# Shaping a minibinder for a bacterial VOC family protein

The target is a bacterial VOC family protein.

Target sequence: MSDIYPFLAVDDVDAAVEFYAQAFGAIEEGERVRAPDGPQVAVLSIAGNRLGVATEAPELGTPSPQTLGATTVRISLDVDDPDTVAAQAVAAGAREMFPVADQPYGMRQGRVVDPFGHHWLIGRHL

Starting binder sequence: MKKVTREALEALAREFAKVIERAMERGDKALAAFYVHGYLNIAANGSNKKVQEEGKKFLKKLREMQ

Here is the predicted structure of the unmutated complex.
């Protein structure tokens, strides 16, 4: 069986783990891996789906979107109640880019930008 | 600007090795696989032969787990 999951680059792994827990109910799996006074890697689960969070390394081609000023991806998070989840993300520190609404393509969906510059599409199929 | 991160990546690889070994000692294959992938993709990024060879050993051990 094949699986795919992203490693998100952020400027502050401690802050990111806390944000994703508050916003999306993320659970940290295993031990945080960190070099002394250096980079960290955390592995999280959101609704049973794995993602990594790692200290950005702009010099090696992995800036955070916040540092880069752009992102090349949007992360789609399908949940039962996108209104509540988007509100939780904003309360945790995300910025609402587009409010959750019924969209012409058959989803109730909105878009938030987290404090590290990652974009989340929060929705469910109608 | 970029050269500072080599020592940090080697230190990170050393920390990954510790958590890999603990996960394997507990028989937790799923967790060990997480850490081995992190080792290879985050810490061993680049051409460090010593770290790459250690990564091959971890992959072999992972395949041998029940």
């Amino acid at each position: 069986m094949s699986d795919i999951y992203p490693f998100l680059a952020v400027d502050d792994v401690d802050a990111a783990v806390e944000f994703y827990a508050q916003a999306f109910g993320a659970i940290e799996e295993g031990e945080r891996v960190r070099a002394p006074d250096g980079p960290q890697v955390a592995v999280l689960s959101i609704a049973g789906n794995r993602l990594g969070v790692a200290t950005e390394a702009p010099e090696l081609g992995t800036p955070s979107p916040q540092t880069l000023g752009a992102t090349t991806v949007r992360i789609s998070l399908d949940v039962d109640d996108p209104d509540t989840v988007a509100a939780q993300a904003v309360a945790a520190g995300a910025r609402e880019m587009f409010p959750v609404a019924d969209q012409p393509y058959g989803m109730r969906q909105g878009r938030v930008v987290d404090p590290f510059g990652h974009h989340w599409l929060i929705g469910r199929h109608l | 600007m970029k050269k500072v991160t080599r020592e940090a990546l080697e230190a990170l690889a050393r920390e990954f090795a510790k958590v890999i070994e603990r996960a394997m000692e507990r028989g937790d294959k799923a967790l060990a696989a997480f850490y081995v992938h992190g080792y290879l993709n985050i810490a061993a990024n680049g051409s460090n032969k010593k770290v790459q060879e250690e990564g091959k050993k971890f992959l072999k051990k992972l395949r041998e787990m029940q």

Nothing here rests on a binding measurement: every structure and every outcome is a prediction.

## The binder's N-terminus and two helices

What happens when the starting binder takes M1V, at its N-terminus, and A11S, in helix 1?

Result: Predicted affinity holds about steady, and the starting design remains the current lead. Position 1 has no lasting target contact with either side chain, and serine at 11 only grazes target A35 and P36, as alanine does. Binder L12 and I42 lose some packing at no evident cost.

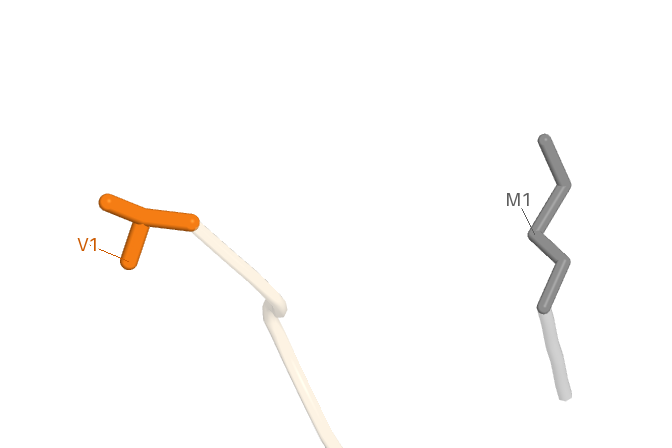
M1V, with the old binder laid onto the new pose, the old side chain gray and the new one orange; target residues, blue elsewhere, are too distant to be drawn. Each close-up shows one of several predicted models, with close polar atoms joined by dashes; the text counts only contacts that most of the models share.

How does the binder respond to R22K in helix 1 and I42V in helix 2?

Result: The mutant comes out about level in the prediction and is not kept. Lysine preserves arginine's salt bridge to target E31. The shorter valine gives up packing against target F7, V41 and A54, which suggests that those contacts contribute little here.

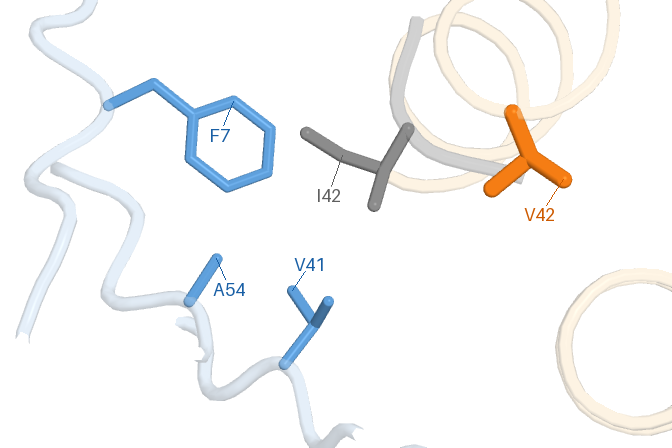
I42V beside target F7, V41 and A54.

What if helix 2 gains one ring and loses another, through L31F and F34V?

Result: Predicted affinity rises, and this mutant becomes the current lead. Binder L31 has no regular partner, whereas F31 lies against target E29 and G30. Binder V34 only brushes target V43 and R50, where F34 packs. Either the new ring contact or the reduced bulk at 34 could be responsible.

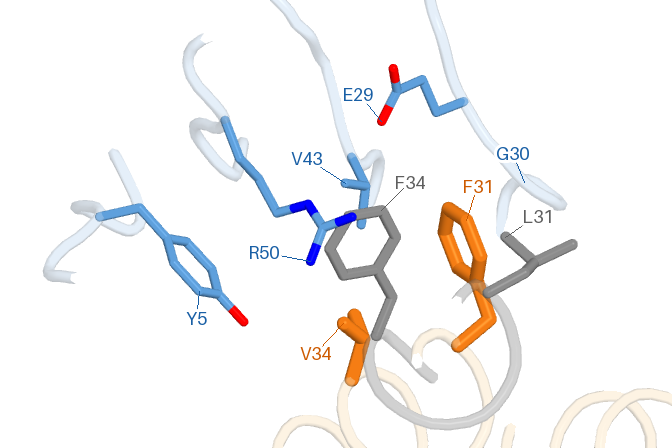
F34V and L31F with target Y5, E29, G30, V43 and R50.

## Around target V33, P39 and V43

What comes of pairing F16Y in helix 1 with F31V in helix 2?

Result: This is a predicted loss, and the current lead stands. The mutant cannot be placed reliably on the target, so its contacts are unknown. Tyrosine may bring a poorly accommodated hydroxyl to target V33 and V41, where binder F16 rests, while F31V removes the ring from target E29 and G30.

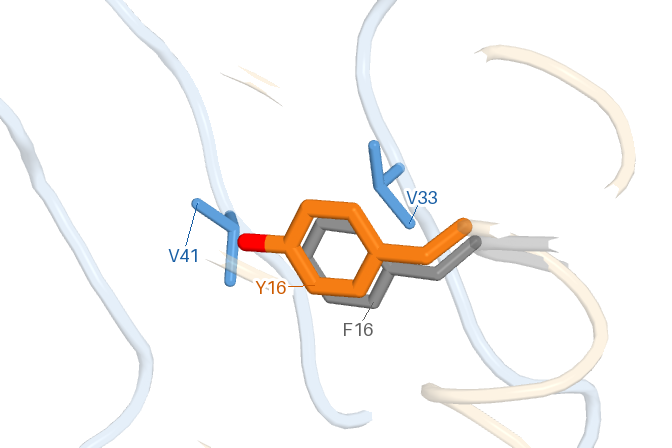
F16Y beside target V33 and V41.

How do K3N in the N-terminal loop and L12K in helix 1 fare?

Result: Predicted affinity falls steeply, and neither is kept. No dependable pose emerges. In the current lead, binder K3 merely skims target E59, but L12 nestles among target V33, R34, A35 and P39. Putting a charge into that packed site is the likelier cause, though the two are not tested apart.

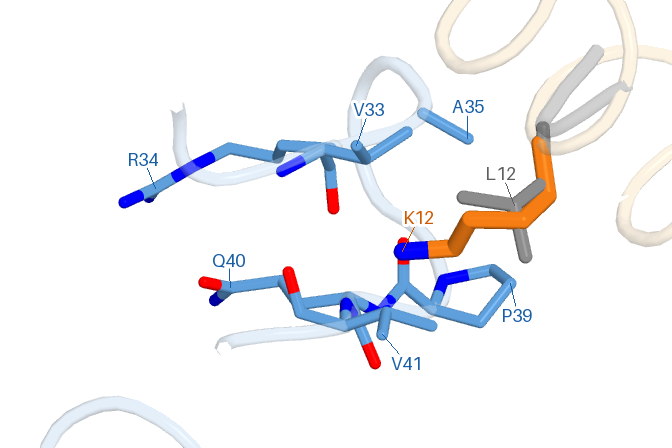
L12K laid onto the earlier design's pose, among target V33, R34, A35, P39, Q40 and V41.

What is the combined effect of K2E, E15W, F16D and F31V, spread over the loop and both helices?

Result: By the model, this mutant is far less likely to bind, and it is discarded. Its placement is uncertain. K2E reverses a charge that pairs with target D12, and E15W adds bulk beside target R34. F16D offers a carboxylate to the nonpolar target V33 and V41, and F31V again removes a packing ring. Any of these could contribute.

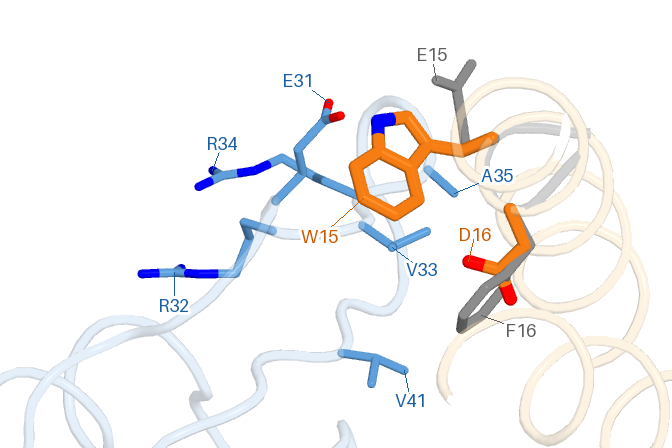
E15W and F16D laid onto the earlier design's pose, near target E31, R32, V33, R34, A35 and V41.

Where do L9G in helix 1 and F31W in helix 2 leave the binder?

Result: Predicted affinity is little changed, so the current lead stays. Glycine loses leucine's contact with target L60. Tryptophan still covers target E29 and G30 and also reaches V43, while the binder's loop picks up contacts with target T55, E56 and P58. Gains and losses may cancel.

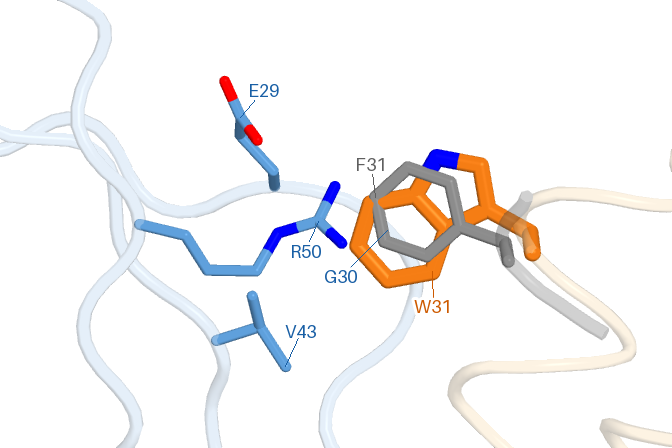
F31W with target E29, G30, V43 and R50.

What follows from replacing an alanine in each helix, with A8M and A33S?

Result: The mutant comes out ahead in the prediction, and both replacements carry forward. Binder M8 meets target P39 as alanine does, plausibly offering more nonpolar surface to the proline ring. Binder position 33 stays clear of the target, while F31 now also reaches target V43. Neither replacement can claim the gain alone.

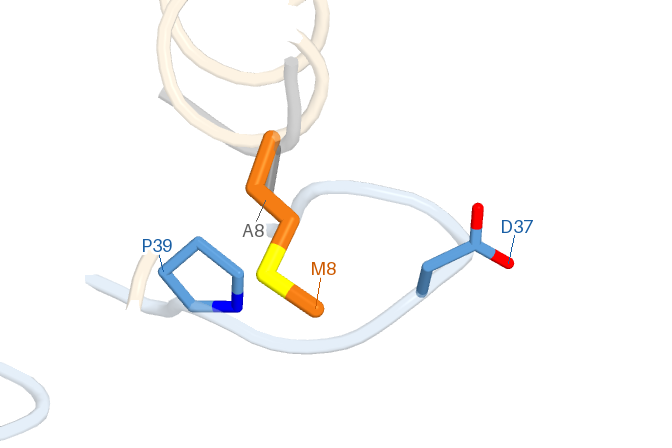
A8M beside target D37 and P39.

What does a single added hydroxyl, A30S in helix 2, do?

Result: It brings a predicted gain and a new current lead. Alanine makes no persistent contact here, but serine hydrogen-bonds to target R50, and neighboring binder F31 settles against the same arginine. A hydroxyl can accept a hydrogen bond from arginine, a likely explanation for this isolated replacement's effect.

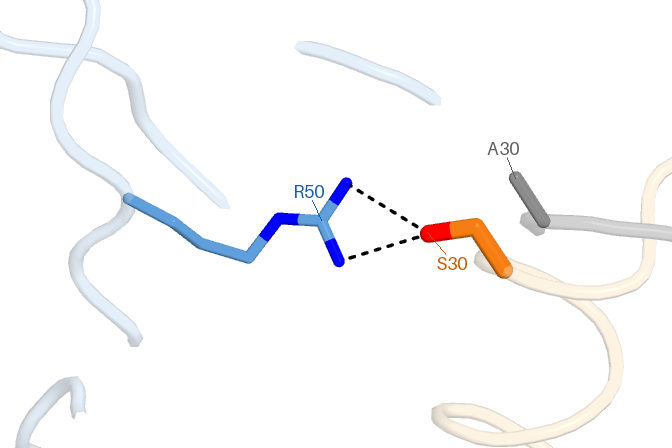
A30S beside target R50.

## Along the target's E31 to V41 stretch

Suppose one side chain shrinks and another grows: what do F16L in helix 1 and G38A in helix 2 give?

Result: Predicted affinity falls, and the pair is dropped. Leucine keeps target V33 but loses V41, which binder A38 now touches where glycine does not. Contacts shift elsewhere too, with less packing on target E31, R34 and A35. The added methyl and other new contacts apparently fail to compensate.

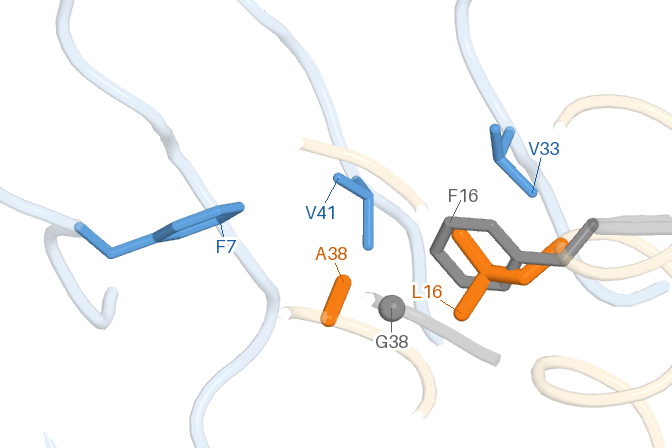
F16L and G38A with target F7, V33 and V41.

What about E15F and R22E, both in helix 1?

Result: The predicted loss is large, and the current lead is unchanged. No trustworthy pose is available. R22E turns a salt-bridge partner of target E31 into a like charge, so repulsion is a reasonable inference. Exchanging glutamate for a ring beside target R34 may also cost something.

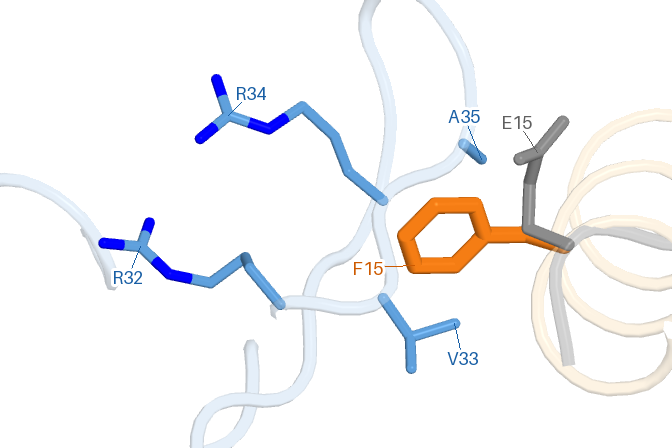
E15F laid onto the earlier design's pose, near target R32, V33, R34 and A35.

How does the binder take two nonpolar replacements, V4L in the loop and F16I in helix 1?

Result: The mutant comes out far behind in the prediction and is set aside. Binder L4 retains target A57 and adds P39. I16 touches target V33 but no longer V41, and binder L12 loses target V33 and R34. Isoleucine, branched close to the backbone, may fit this patch poorly, although V4L could share the blame.

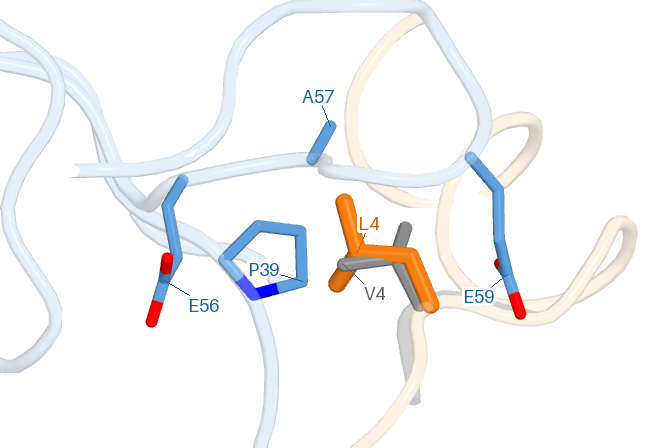
V4L with target P39, E56, A57 and E59.

What happens when E15N in helix 1 joins F31L, Y39I and N45M in helix 2?

Result: Predicted affinity rises, and all four enter the current lead. Where binder E15 leans on target R34, N15 hydrogen-bonds to its backbone, a job that suits a short amide. Binder L31 retains only target V43, position 39 stays out of contact, and M45 gives target L60 a more hydrophobic partner than asparagine. The credit cannot be divided, but a ring at binder 31 is evidently dispensable here.

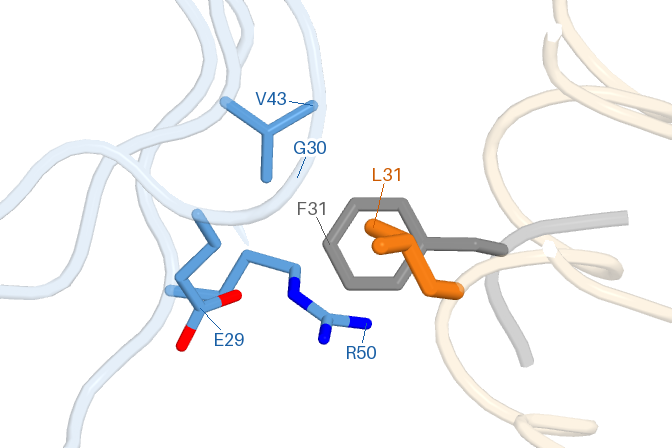
F31L with target E29, G30, V43 and R50.

## The N-terminal edge and the target's exposed backbone

What do M1S at the binder's tip and R6K early in helix 1 do?

Result: By the model, the mutant is more likely to bind, and it becomes the current lead. Binder M1 only grazes target D11 and E56, S1 has no lasting partner, and neither residue at 6 engages the target. Binder V4 even loses a backbone hydrogen bond to target E59. The contacts do not explain this gain.

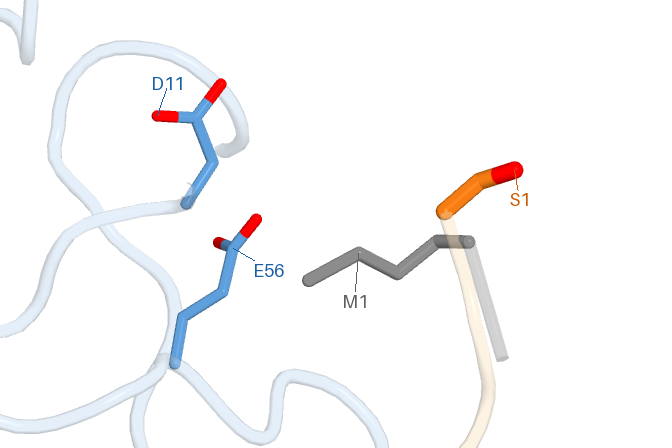
M1S near target D11 and E56.

What is the effect of removing a hydroxyl from helix 2, with Y35F?

Result: Predicted affinity falls sharply, so tyrosine stays. Phenylalanine still rests on target V33 and adds V43, but cannot make tyrosine's hydrogen bond to the backbone of target E31. With no other replacement involved, that bond appears to matter much more than the extra packing.

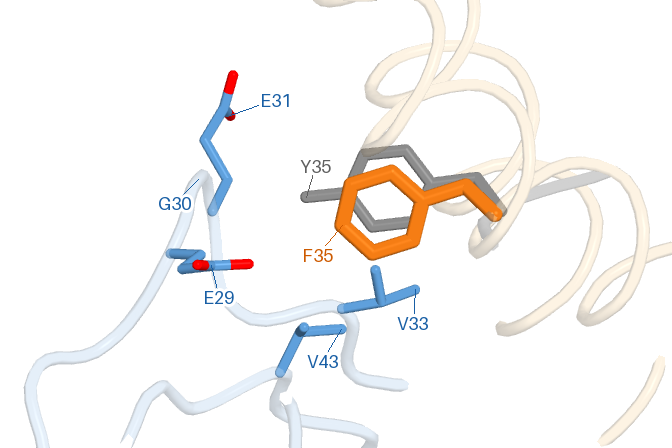
Y35F with target E29, G30, E31, V33 and V43.

How does helix 1 fare with A11T, N15H, F16S and V19A?

Result: The mutant shows a large predicted loss and is not adopted. Binder T11 keeps the contact with target A35, and H15 keeps the bond to target R34's backbone. But S16 loses target V41 and scarcely reaches V33, while A19 retains target E31 and lets go of V33. Thinner hydrophobic cover is the probable cause.

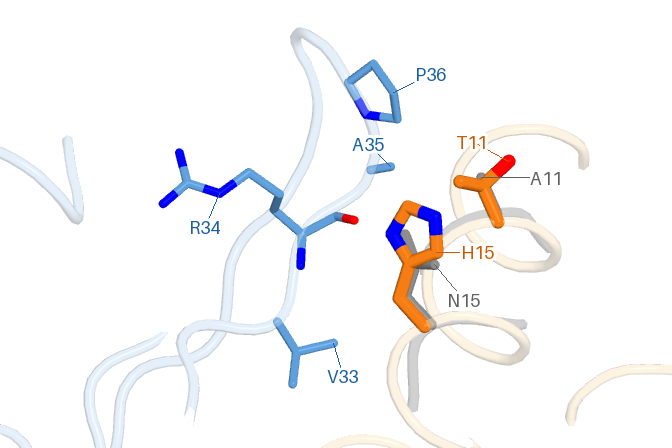
N15H and A11T with target V33, R34, A35 and P36.

What does N15R, in helix 1, do on its own?

Result: It comes out far behind in the prediction, and asparagine remains. Arginine loses the hydrogen bond to target R34's backbone and only skims target V33, R34 and P36. It may be too long to make that bond, and it brings positive charge near a target arginine.

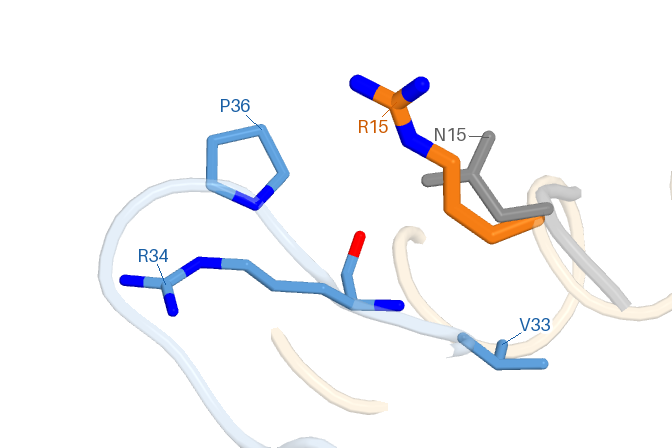
N15R beside target V33, R34 and P36.

## The whole interface

The best design overall is the one completed by M1S and R6K, and its predicted affinity is far above that of the start. It also carries A8M, E15N, A30S, A33S, F34V, Y39I and N45M, with position 31 back at leucine. Its interface is modelled with confidence.

Final binder sequence: SKKVTKEMLEALARNFAKVIERAMERGDKSLASVYVHGILNIAAMGSNKKVQEEGKKFLKKLREMQ

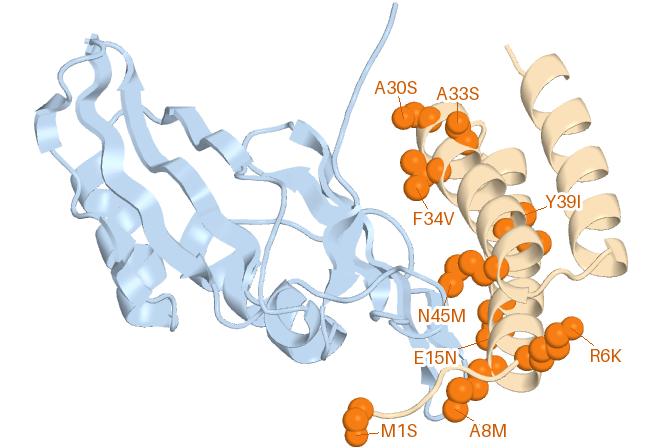
The final complex, with the target pale blue, the binder pale orange and side chains that differ from the start shown as orange spheres.

The predictions favor hydrophobic cover over target V33, P39 and V41, supplied by binder M8, L12, F16 and V19. Phenylalanine at 16 spans both valines, and every mutant that replaces it falls behind, though always alongside other replacements. Binder position 31 accommodates leucine or an aromatic ring, V34 lies against target Y5, F7 and R50, and M45 meets target L60.

Around that core, they favor well-placed polar groups: tyrosine at binder 35 for the backbone of target E31, asparagine at 15 for the backbone of target R34, and serine at 30 for target R50. Single replacements support each of these. A positive side chain at binder 22 also appears to suit target E31.

The changes to avoid, by the model, are removing the hydroxyl of binder Y35 and placing arginine at 15. Less certainly, because the evidence comes from combined replacements, the predictions also disfavor charge at binder 12 or 16, smaller side chains at 16 and 19, and an acid at 22.